A nanobody against a Pallidibacillus glutaredoxin family protein

Target sequence: MVELILYAREGCHLCEEAELQLKVLQTSFPFNVKQIDIETDDQLNLKYGLSIPVIEYKGQVIQEGKIDTGKLILILQKIMEDNGCTI

Starting nanobody, numbered sequentially rather than by an antibody scheme: QVQLVESGGGLVQAGGSLRLSCAASGITDDLLAMAWYRQDPGKQRALVARIWVDGVTSYDDSVKGRFTISRDNAKNTVHLQMNSLKPEDTAVYYCNAIDYDTLADYWGQGTQVTVSS

Structure prediction before any mutation:
Amino acid sequence: MVELILYAREGCHLCEEAELQLKVLQTSFPFNVKQIDIETDDQLNLKYGLSIPVIEYKGQVIQEGKIDTGKLILILQKIMEDNGCTI
Amino acid sequence: QVQLVESGGGLVQAGGSLRLSCAASGITDDLLAMAWYRQDPGKQRALVARIWVDGVTSYDDSVKGRFTISRDNAKNTVHLQMNSLKPEDTAVYYCNAIDYDTLADYWGQGTQVTVSS
Repeated sequence: MVELILYAREGCHLCEEAELQLKVLQTSFPFNVKQIDIETDDQLNLKYGLSIPVIEYKGQVIQEGKIDTGKLILILQKIMEDNGCTI
Repeated sequence: QVQLVESGGGLVQAGGSLRLSCAASGITDDLLAMAWYRQDPGKQRALVARIWVDGVTSYDDSVKGRFTISRDNAKNTVHLQMNSLKPEDTAVYYCNAIDYDTLADYWGQGTQVTVSS
């Protein structure tokens, strides 16, 4: 139901860390992750190329760069509340 | 020091409308989101609607199509247009804001909405 988009590219260490953190959080929060390689789209590369990894919810950027897991958990709790999901 | 000030609550007949407003002051950075919650006696506060800084909105199913949340980011003000009001909409409504950097919740003191049949 809830879908997060992870904008990333290959060879990005912070992107690999973000992917791992999202997989861990999926054990506690009911969400899916769609990963998009920004190198496949010139407009995405222009938009996010200096900011990756970018975690996005419905067009709202919720974190970028080095992911702060504590802040991400707090934001996820709000997203779950917005969608009527139980944790 | 952040303060949220609500206005616009009151008594209204079923089928009527109210517009709630909430102004945030003392903000040193942007707000990530603003929201309206309601509280029924003996229950925890429940989300009614939220608007995120990039314009994403969410609504409780019971108010979709009747309530509209809007935000003036330049003034850090949020509004809730409440149309087609029903007696079950009677509650204390609280303004909420989330600090962009710290993710702290800020709360108003609440405004009573009473819908009579």

The site joined a target helix, carrying Lys71, Leu74, Ile75, Lys78, Ile79, Glu81 and Asp82, to the strands and loop running from Tyr57 to Val61. The nanobody's CDR2 reached across both parts, CDR1 and CDR3 met the helix, and framework residues Tyr37 and Leu47 lay against its acidic end. All structures and binding effects here were predicted, not measured, and may be mistaken. Each trial edited the best binder so far, called the template.

In trial 1, Val56→Ser in CDR2 seemed to leave predicted affinity much lower. Valine had rested against the target's Lys58 and Gln60, whereas serine found no lasting partner. The binder's Trp52 also lost contact with Gln60 and Lys78, and Asp54 lost a hydrogen bond to Gln60. A small polar side chain probably gave the loop too little support.

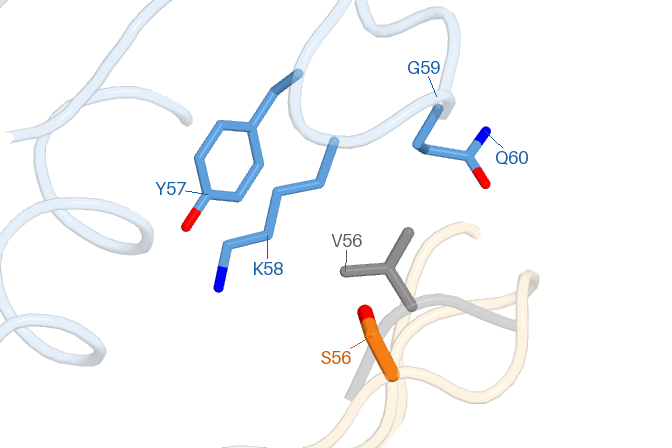
Val56→Ser beside target residues Tyr57 to Gln60, with the old side chain gray, the new one orange and the target blue. In every panel, a dashed line is a polar contact in that particular model; the text counts only contacts that most of the models share.

Introduced in trial 2, Val56→Ile gave a lower computed affinity. Isoleucine kept the contact with the target's Lys58 but not Gln60, and the binder's Asp54 again lost its side-chain hydrogen bond. In this template, the extra carbon may have disturbed that neighboring interaction.

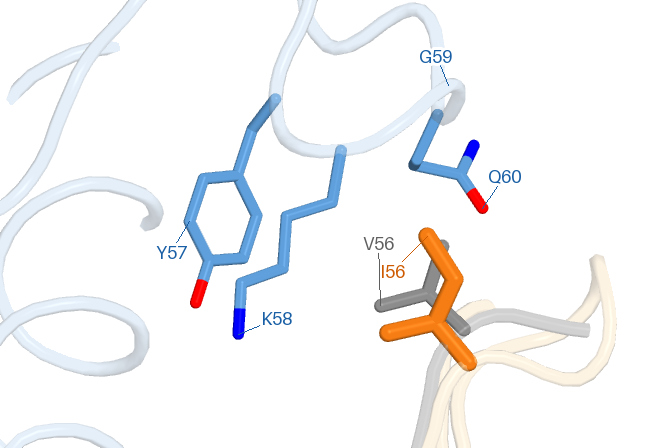
Val56→Ile beside target residues Tyr57 to Gln60.

Applied in trial 3, Leu103→Ala in CDR3 was predicted to benefit binding. Alanine gave up the target's Lys71 but still reached Leu74 and Ile75, while the binder's Tyr100 gained a backbone hydrogen bond to Lys71. The smaller residue perhaps let CDR3 settle better against the helix. This became the template, in which Val56 touched only Lys58 and Asp54 bonded to Gln60 only through backbone.

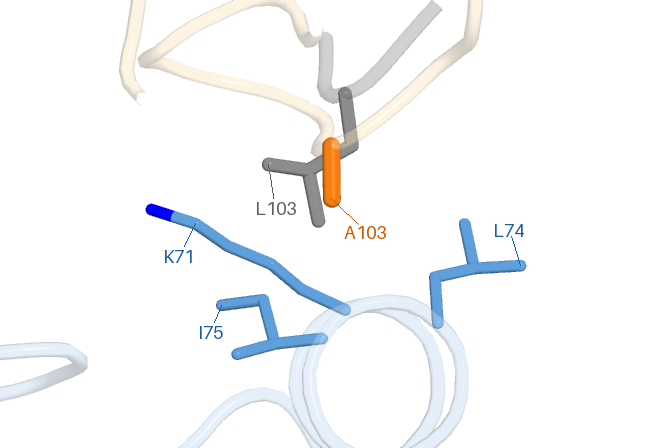
Leu103→Ala with the target's Lys71, Leu74 and Ile75.

In trial 4, Leu32→Val with Asp105→Ala appeared to leave predicted affinity far lower. No reliable binding arrangement emerged. In CDR1, Leu32 had covered the target's Ile75, and in CDR3, Asp105 had formed a salt bridge with Lys78. Either the shorter reach or the missing charge could have been responsible.

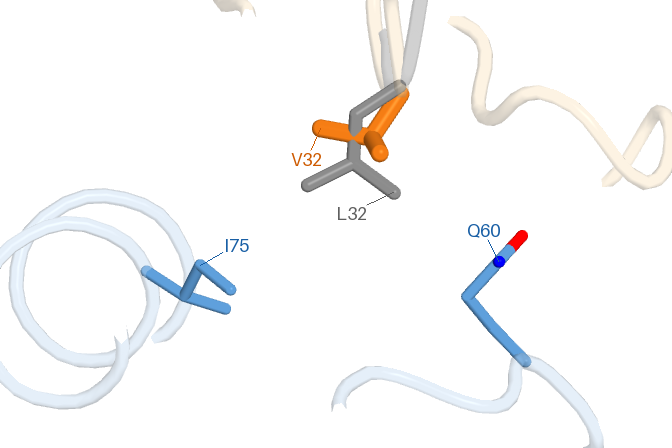
Leu32→Val laid onto the template's pose, with the target's Gln60 and Ile75.

Introduced together in trial 5, Asp54→Gly and Ala103→Tyr severely compromised modelled affinity. Glycine kept the backbone bond to the target's Gln60 but no longer packed against it. Tyrosine touched Lys71, Leu74 and Ile75 and hydrogen-bonded to the backbone of Ile62. However, the binder's Tyr100 lost its bond to Lys71, Trp52 left Lys78, and Arg50 sat close to that lysine's like charge. The new contacts apparently came at the expense of the existing fit.

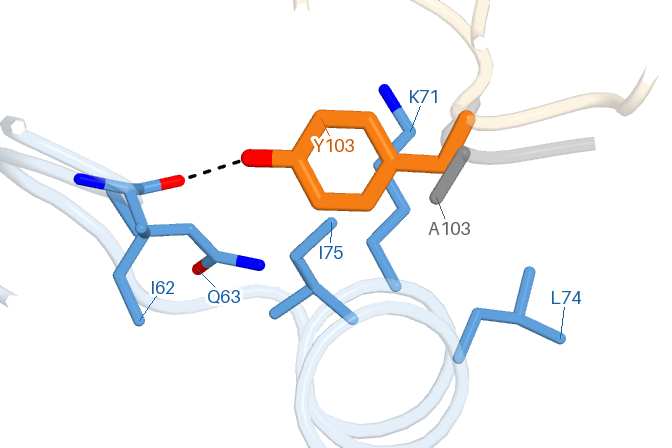
Ala103→Tyr with the target's Ile62, Gln63, Lys71, Leu74 and Ile75.

Applied in trial 6, Val56→Ile with Thr102→Arg was predicted to be roughly neutral for binding. Isoleucine met the target's Lys58 as valine had, and CDR3's arginine, like the threonine before it, only grazed the helix. The binder's Ala103 exchanged Leu74 and Ile75 for Lys71, Ser58 lost its hydrogen bond to Asp82, and Asp105 gained packing against Lys78. The template was unchanged.

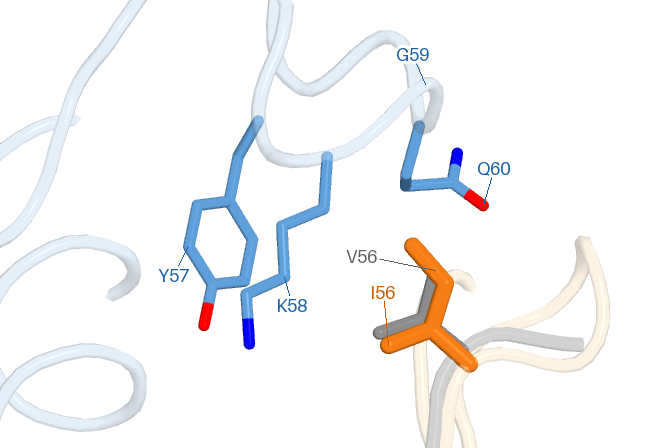
Val56→Ile near target residues Tyr57 to Gln60.

In trial 7, Asp54→Arg with Asp105→Arg seemed to lower predicted affinity sharply. The complex could not be modelled with confidence. The aspartates had contacted the target's Gln60 and Lys78, respectively. Putting a positive charge opposite Lys78 was a plausible cause, though the edits were not separated.

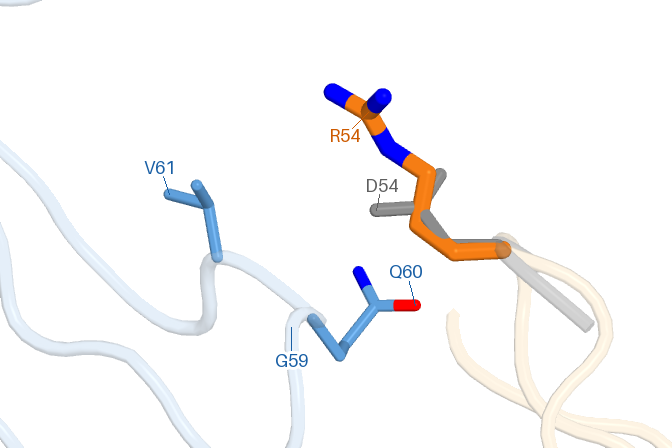
Asp54→Arg laid onto the template's pose, with the target's Gly59, Gln60 and Val61.

Introduced in trial 8, Leu32→Ser and Asp101→Trp gave a much weaker computed affinity. Residue 101 in CDR3 went from brushing the target's Lys71 to making a backbone hydrogen bond with it. But serine abandoned Ile75, as did the binder's Trp52, and Arg50 lay near the positive Lys78. Uncovering hydrophobic Ile75 may have outweighed the added bond.

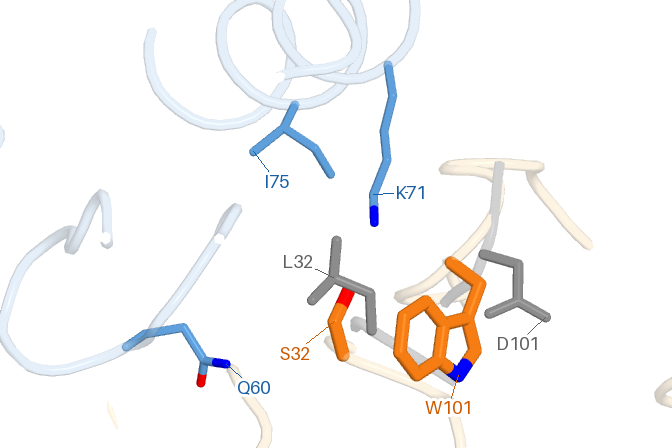
Leu32→Ser and Asp101→Trp with the target's Gln60, Lys71 and Ile75.

Applied alone in trial 9, Asp105→Tyr was predicted to be highly detrimental to binding. It yielded no dependable pose. A bulky neutral ring could not replace the salt bridge to the target's Lys78. With trials 4 and 7, this suggested that the position needed its negative charge.

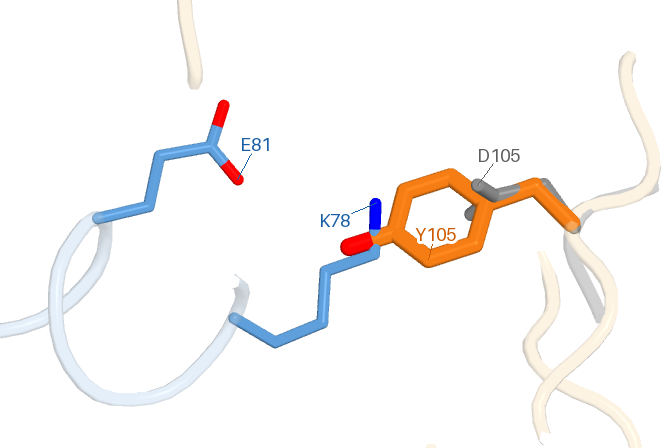
Asp105→Tyr laid onto the template's pose, with the target's Lys78 and Glu81.

In trial 10, Arg50→Leu in CDR2 appeared to leave predicted affinity far lower. The binder could no longer be placed convincingly. Arginine had lain along the target's Lys78 and formed salt bridges with both Glu81 and Asp82. Leucine, shorter and uncharged, presumably left both acids without their counter-charge.

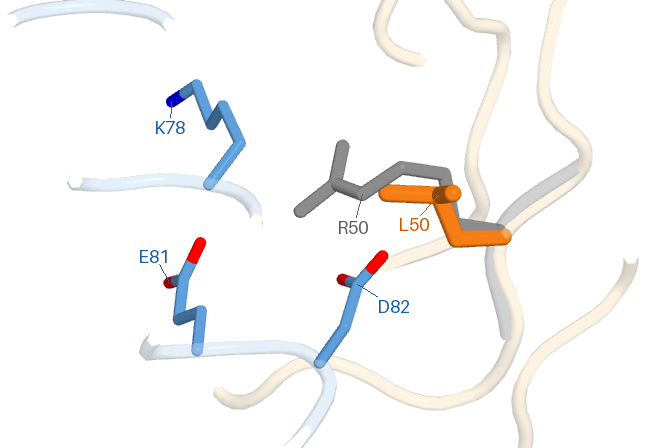
Arg50→Leu laid onto the template's pose, with the target's Lys78, Glu81 and Asp82.

Introduced in trial 11, Ile98→Arg in CDR3 greatly compromised modelled affinity. The pose became uncertain. Isoleucine had packed against the target's Lys78, whose long hydrocarbon stem suits a nonpolar neighbor. Arginine probably brought both crowding and charge repulsion.

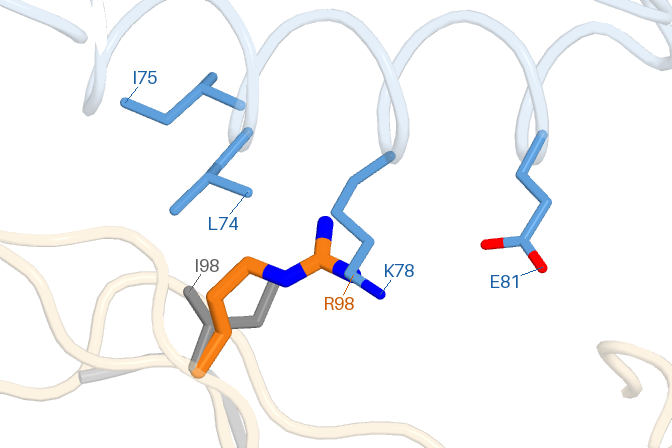
Ile98→Arg laid onto the template's pose, with the target's Leu74, Ile75, Lys78 and Glu81.

Applied in trial 12, Trp52→Gln with Tyr100→Gln was predicted to harm binding severely. No credible complex resulted. Tryptophan had spanned the target's Gln60, Ile75, Lys78 and Ile79 while hydrogen-bonding to Asp82, whereas Tyr100 had contributed a backbone bond to Lys71. Losing the broad indole ring was the likelier cause, though it was not tested alone.

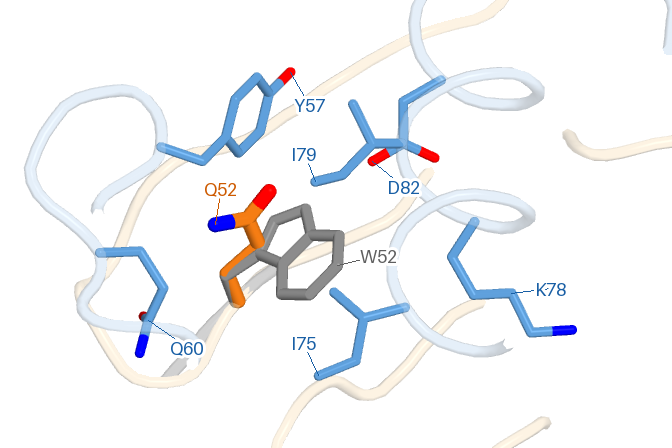
Trp52→Gln laid onto the template's pose, with the target's Tyr57, Gln60, Ile75, Lys78, Ile79 and Asp82.

In trial 13, Leu32→Ile seemed to leave predicted affinity about where it was. Leucine's packing against the target's Ile75 gave way to light contacts with Gln60, Val61, Ile62 and Ile75. Similar size and hydrophobicity apparently sufficed, but the edit was not kept.

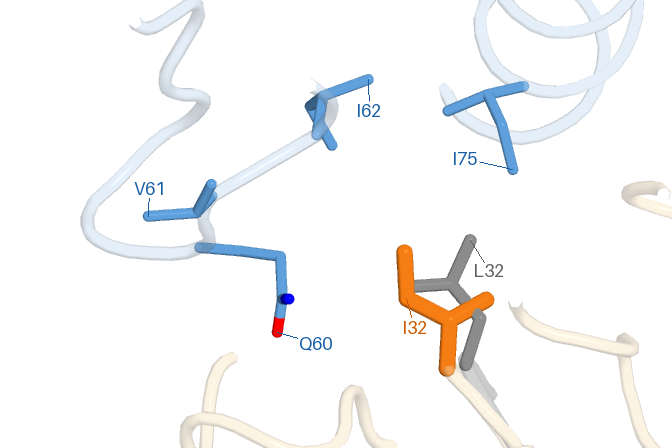
Leu32→Ile with the target's Gln60, Val61, Ile62 and Ile75.

Introduced in trial 14, Arg50→Trp and Tyr100→Phe gave a far poorer computed affinity. Again there was no trustworthy pose. Phenylalanine could in principle have kept the backbone bond to the target's Lys71, but tryptophan could not form salt bridges with Glu81 and Asp82. As in trial 10, the missing arginine was the natural suspect.

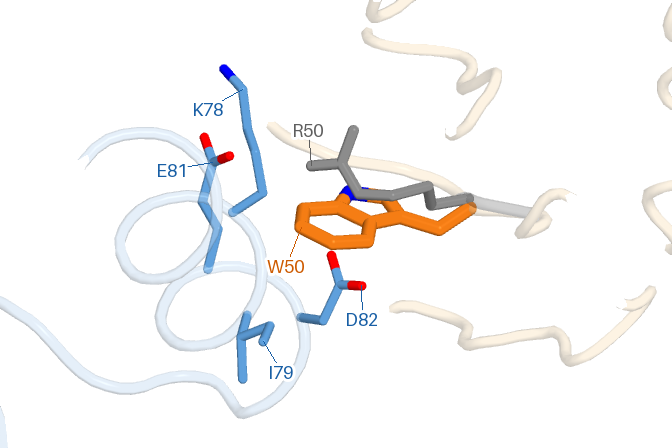
Arg50→Trp laid onto the template's pose, with the target's Lys78, Ile79, Glu81 and Asp82.

Applied in trial 15, Ser58→Asn in CDR2 was predicted to be detrimental to binding. Asparagine still touched the target's Asp82 but lacked serine's hydrogen bond to it. The larger amide may have fitted poorly beside an acid already engaged by the binder's Arg50 and Trp52.

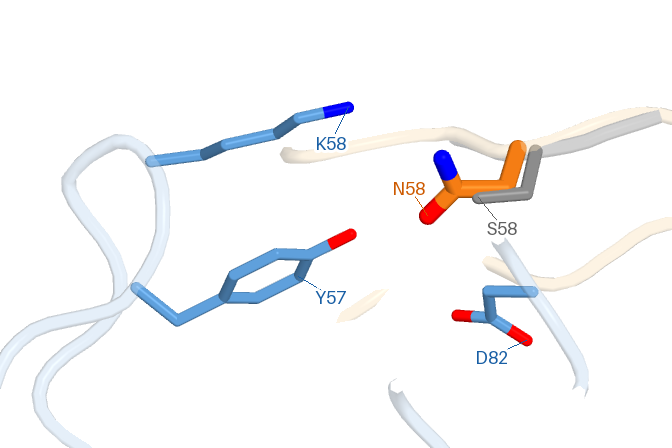
Ser58→Asn with the target's Tyr57, Lys58 and Asp82.

In trial 16, Val56→Lys with Ala103→Gly appeared to reduce predicted affinity greatly. The new lysine still contacted the target's Lys58, now pairing like charges, and glycine only skimmed Lys71, Leu74 and Ile75. The binder's Trp52 met Tyr57 but lost Gln60, Ile75 and Lys78. Either edit might have unseated it.

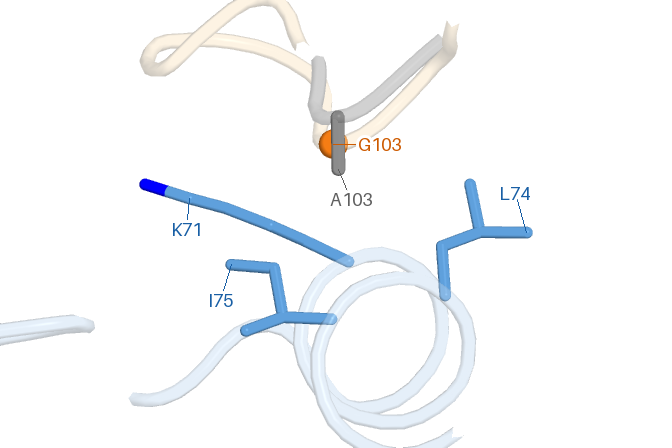
Ala103→Gly with the target's Lys71, Leu74 and Ile75.

Introduced in trial 17, Asp54→Ala and Val56→Ile improved modelled affinity. Alanine preserved both the backbone bond and the packing with the target's Gln60, and isoleucine now reached Gln60 as well as Lys58. Since isoleucine had not helped in trials 2 or 6, its value may have depended on a smaller neighbor, or alanine may have supplied the gain. Both edits entered the template.

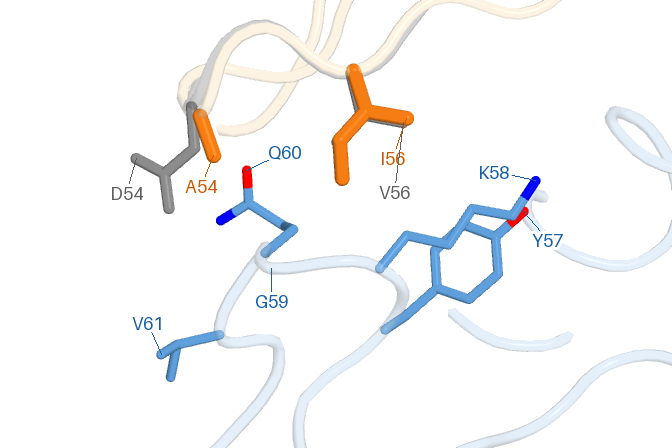
Asp54→Ala and Val56→Ile beside target residues Tyr57 to Val61.

Applied in trial 18, Val53→Leu with Ser58→Ala, both in CDR2, was predicted to benefit binding. Leucine kept the backbone bond to the target's Gln60, and alanine stayed against Asp82 without serine's hydrogen bond. The contacts did not explain the gain, but they suggested that size, more than the lost bond, had been asparagine's problem in trial 15. Both edits were carried forward.

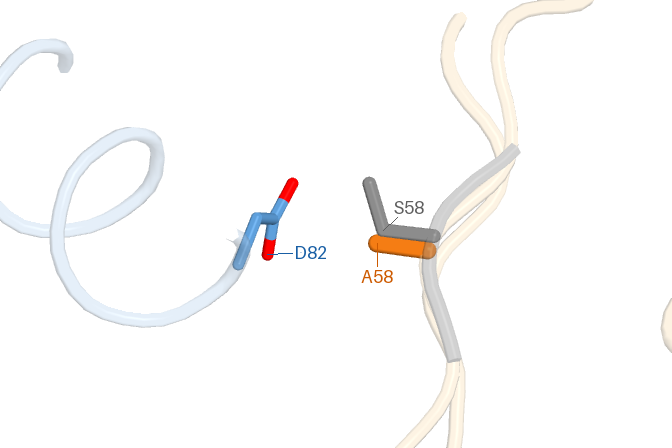
Ser58→Ala with the target's Asp82.

In trial 19, Arg50→Lys with Leu53→Tyr seemed to leave predicted affinity much lower. The pose shifted, and neither new residue held a stable contact, so the salt bridges to the target's Glu81 and Asp82 and residue 53's bond to Gln60 disappeared. The binder's Leu47, Trp52 and Asp101 lost contacts too. Lysine may have been unable to bridge two acids as arginine's forked tip could, though tyrosine could also have forced the shift.

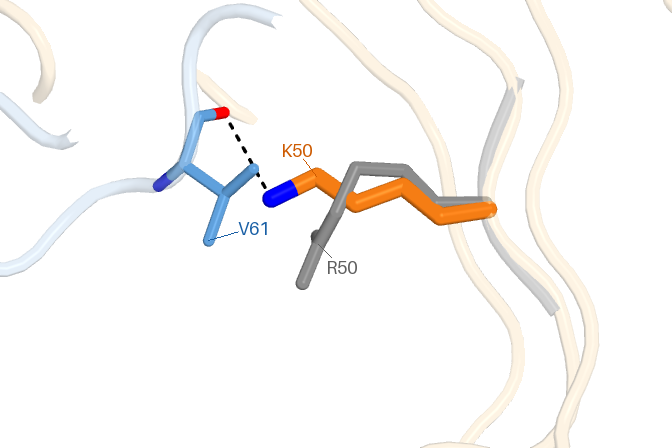
Arg50→Lys with the target's Val61, the old binder laid onto the new pose.

The best design came from trial 18 and carried Val53→Leu, Asp54→Ala, Val56→Ile, Ser58→Ala and Leu103→Ala. It had a confidently modelled interface and was predicted to bind far better than the starting nanobody.

Final sequence: QVQLVESGGGLVQAGGSLRLSCAASGITDDLLAMAWYRQDPGKQRALVARIWLAGITAYDDSVKGRFTISRDNAKNTVHLQMNSLKPEDTAVYYCNAIDYDTAADYWGQGTQVTVSS

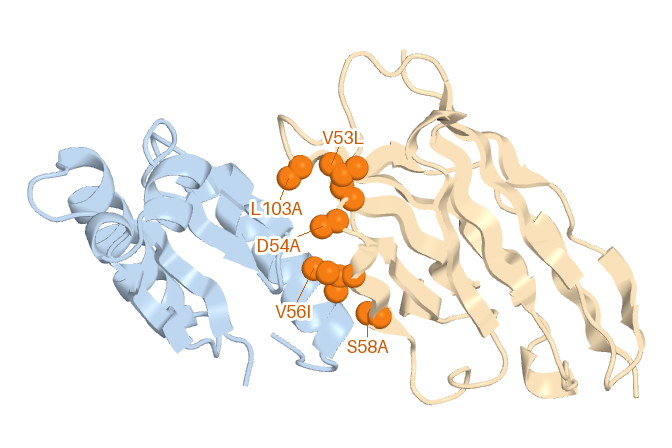
The final complex, with the target pale blue, the binder pale orange and side chains that differ from the start as orange spheres.

The predictions favored a binder that matched the helix's charges and covered its nonpolar face. That meant Arg50 opposite the target's Glu81 and Asp82, Asp105 opposite Lys78, the broad ring of Trp52 between helix and strand, nonpolar Ile98 against Lys78, and leucine or isoleucine at 32 near Ile75. The binder's Tyr37 and Leu47 also contacted Glu81 but were never varied.

Around that core, the predictions favored modest nonpolar side chains: alanine at 103, and the pairs Ala54 with Ile56 and Leu53 with Ala58. Binder residues 53 and 54 held the target's Gln60 through backbone bonds, as 100 and 101 did Lys71. They weighed against replacing Arg50 or Asp105, adding positive charge near Lys78, and using serine at 56 or asparagine at 58. Shrinking residues 32 or 52, or putting glycine or tyrosine at 103, also looked unfavorable, although those edits were only tried in pairs.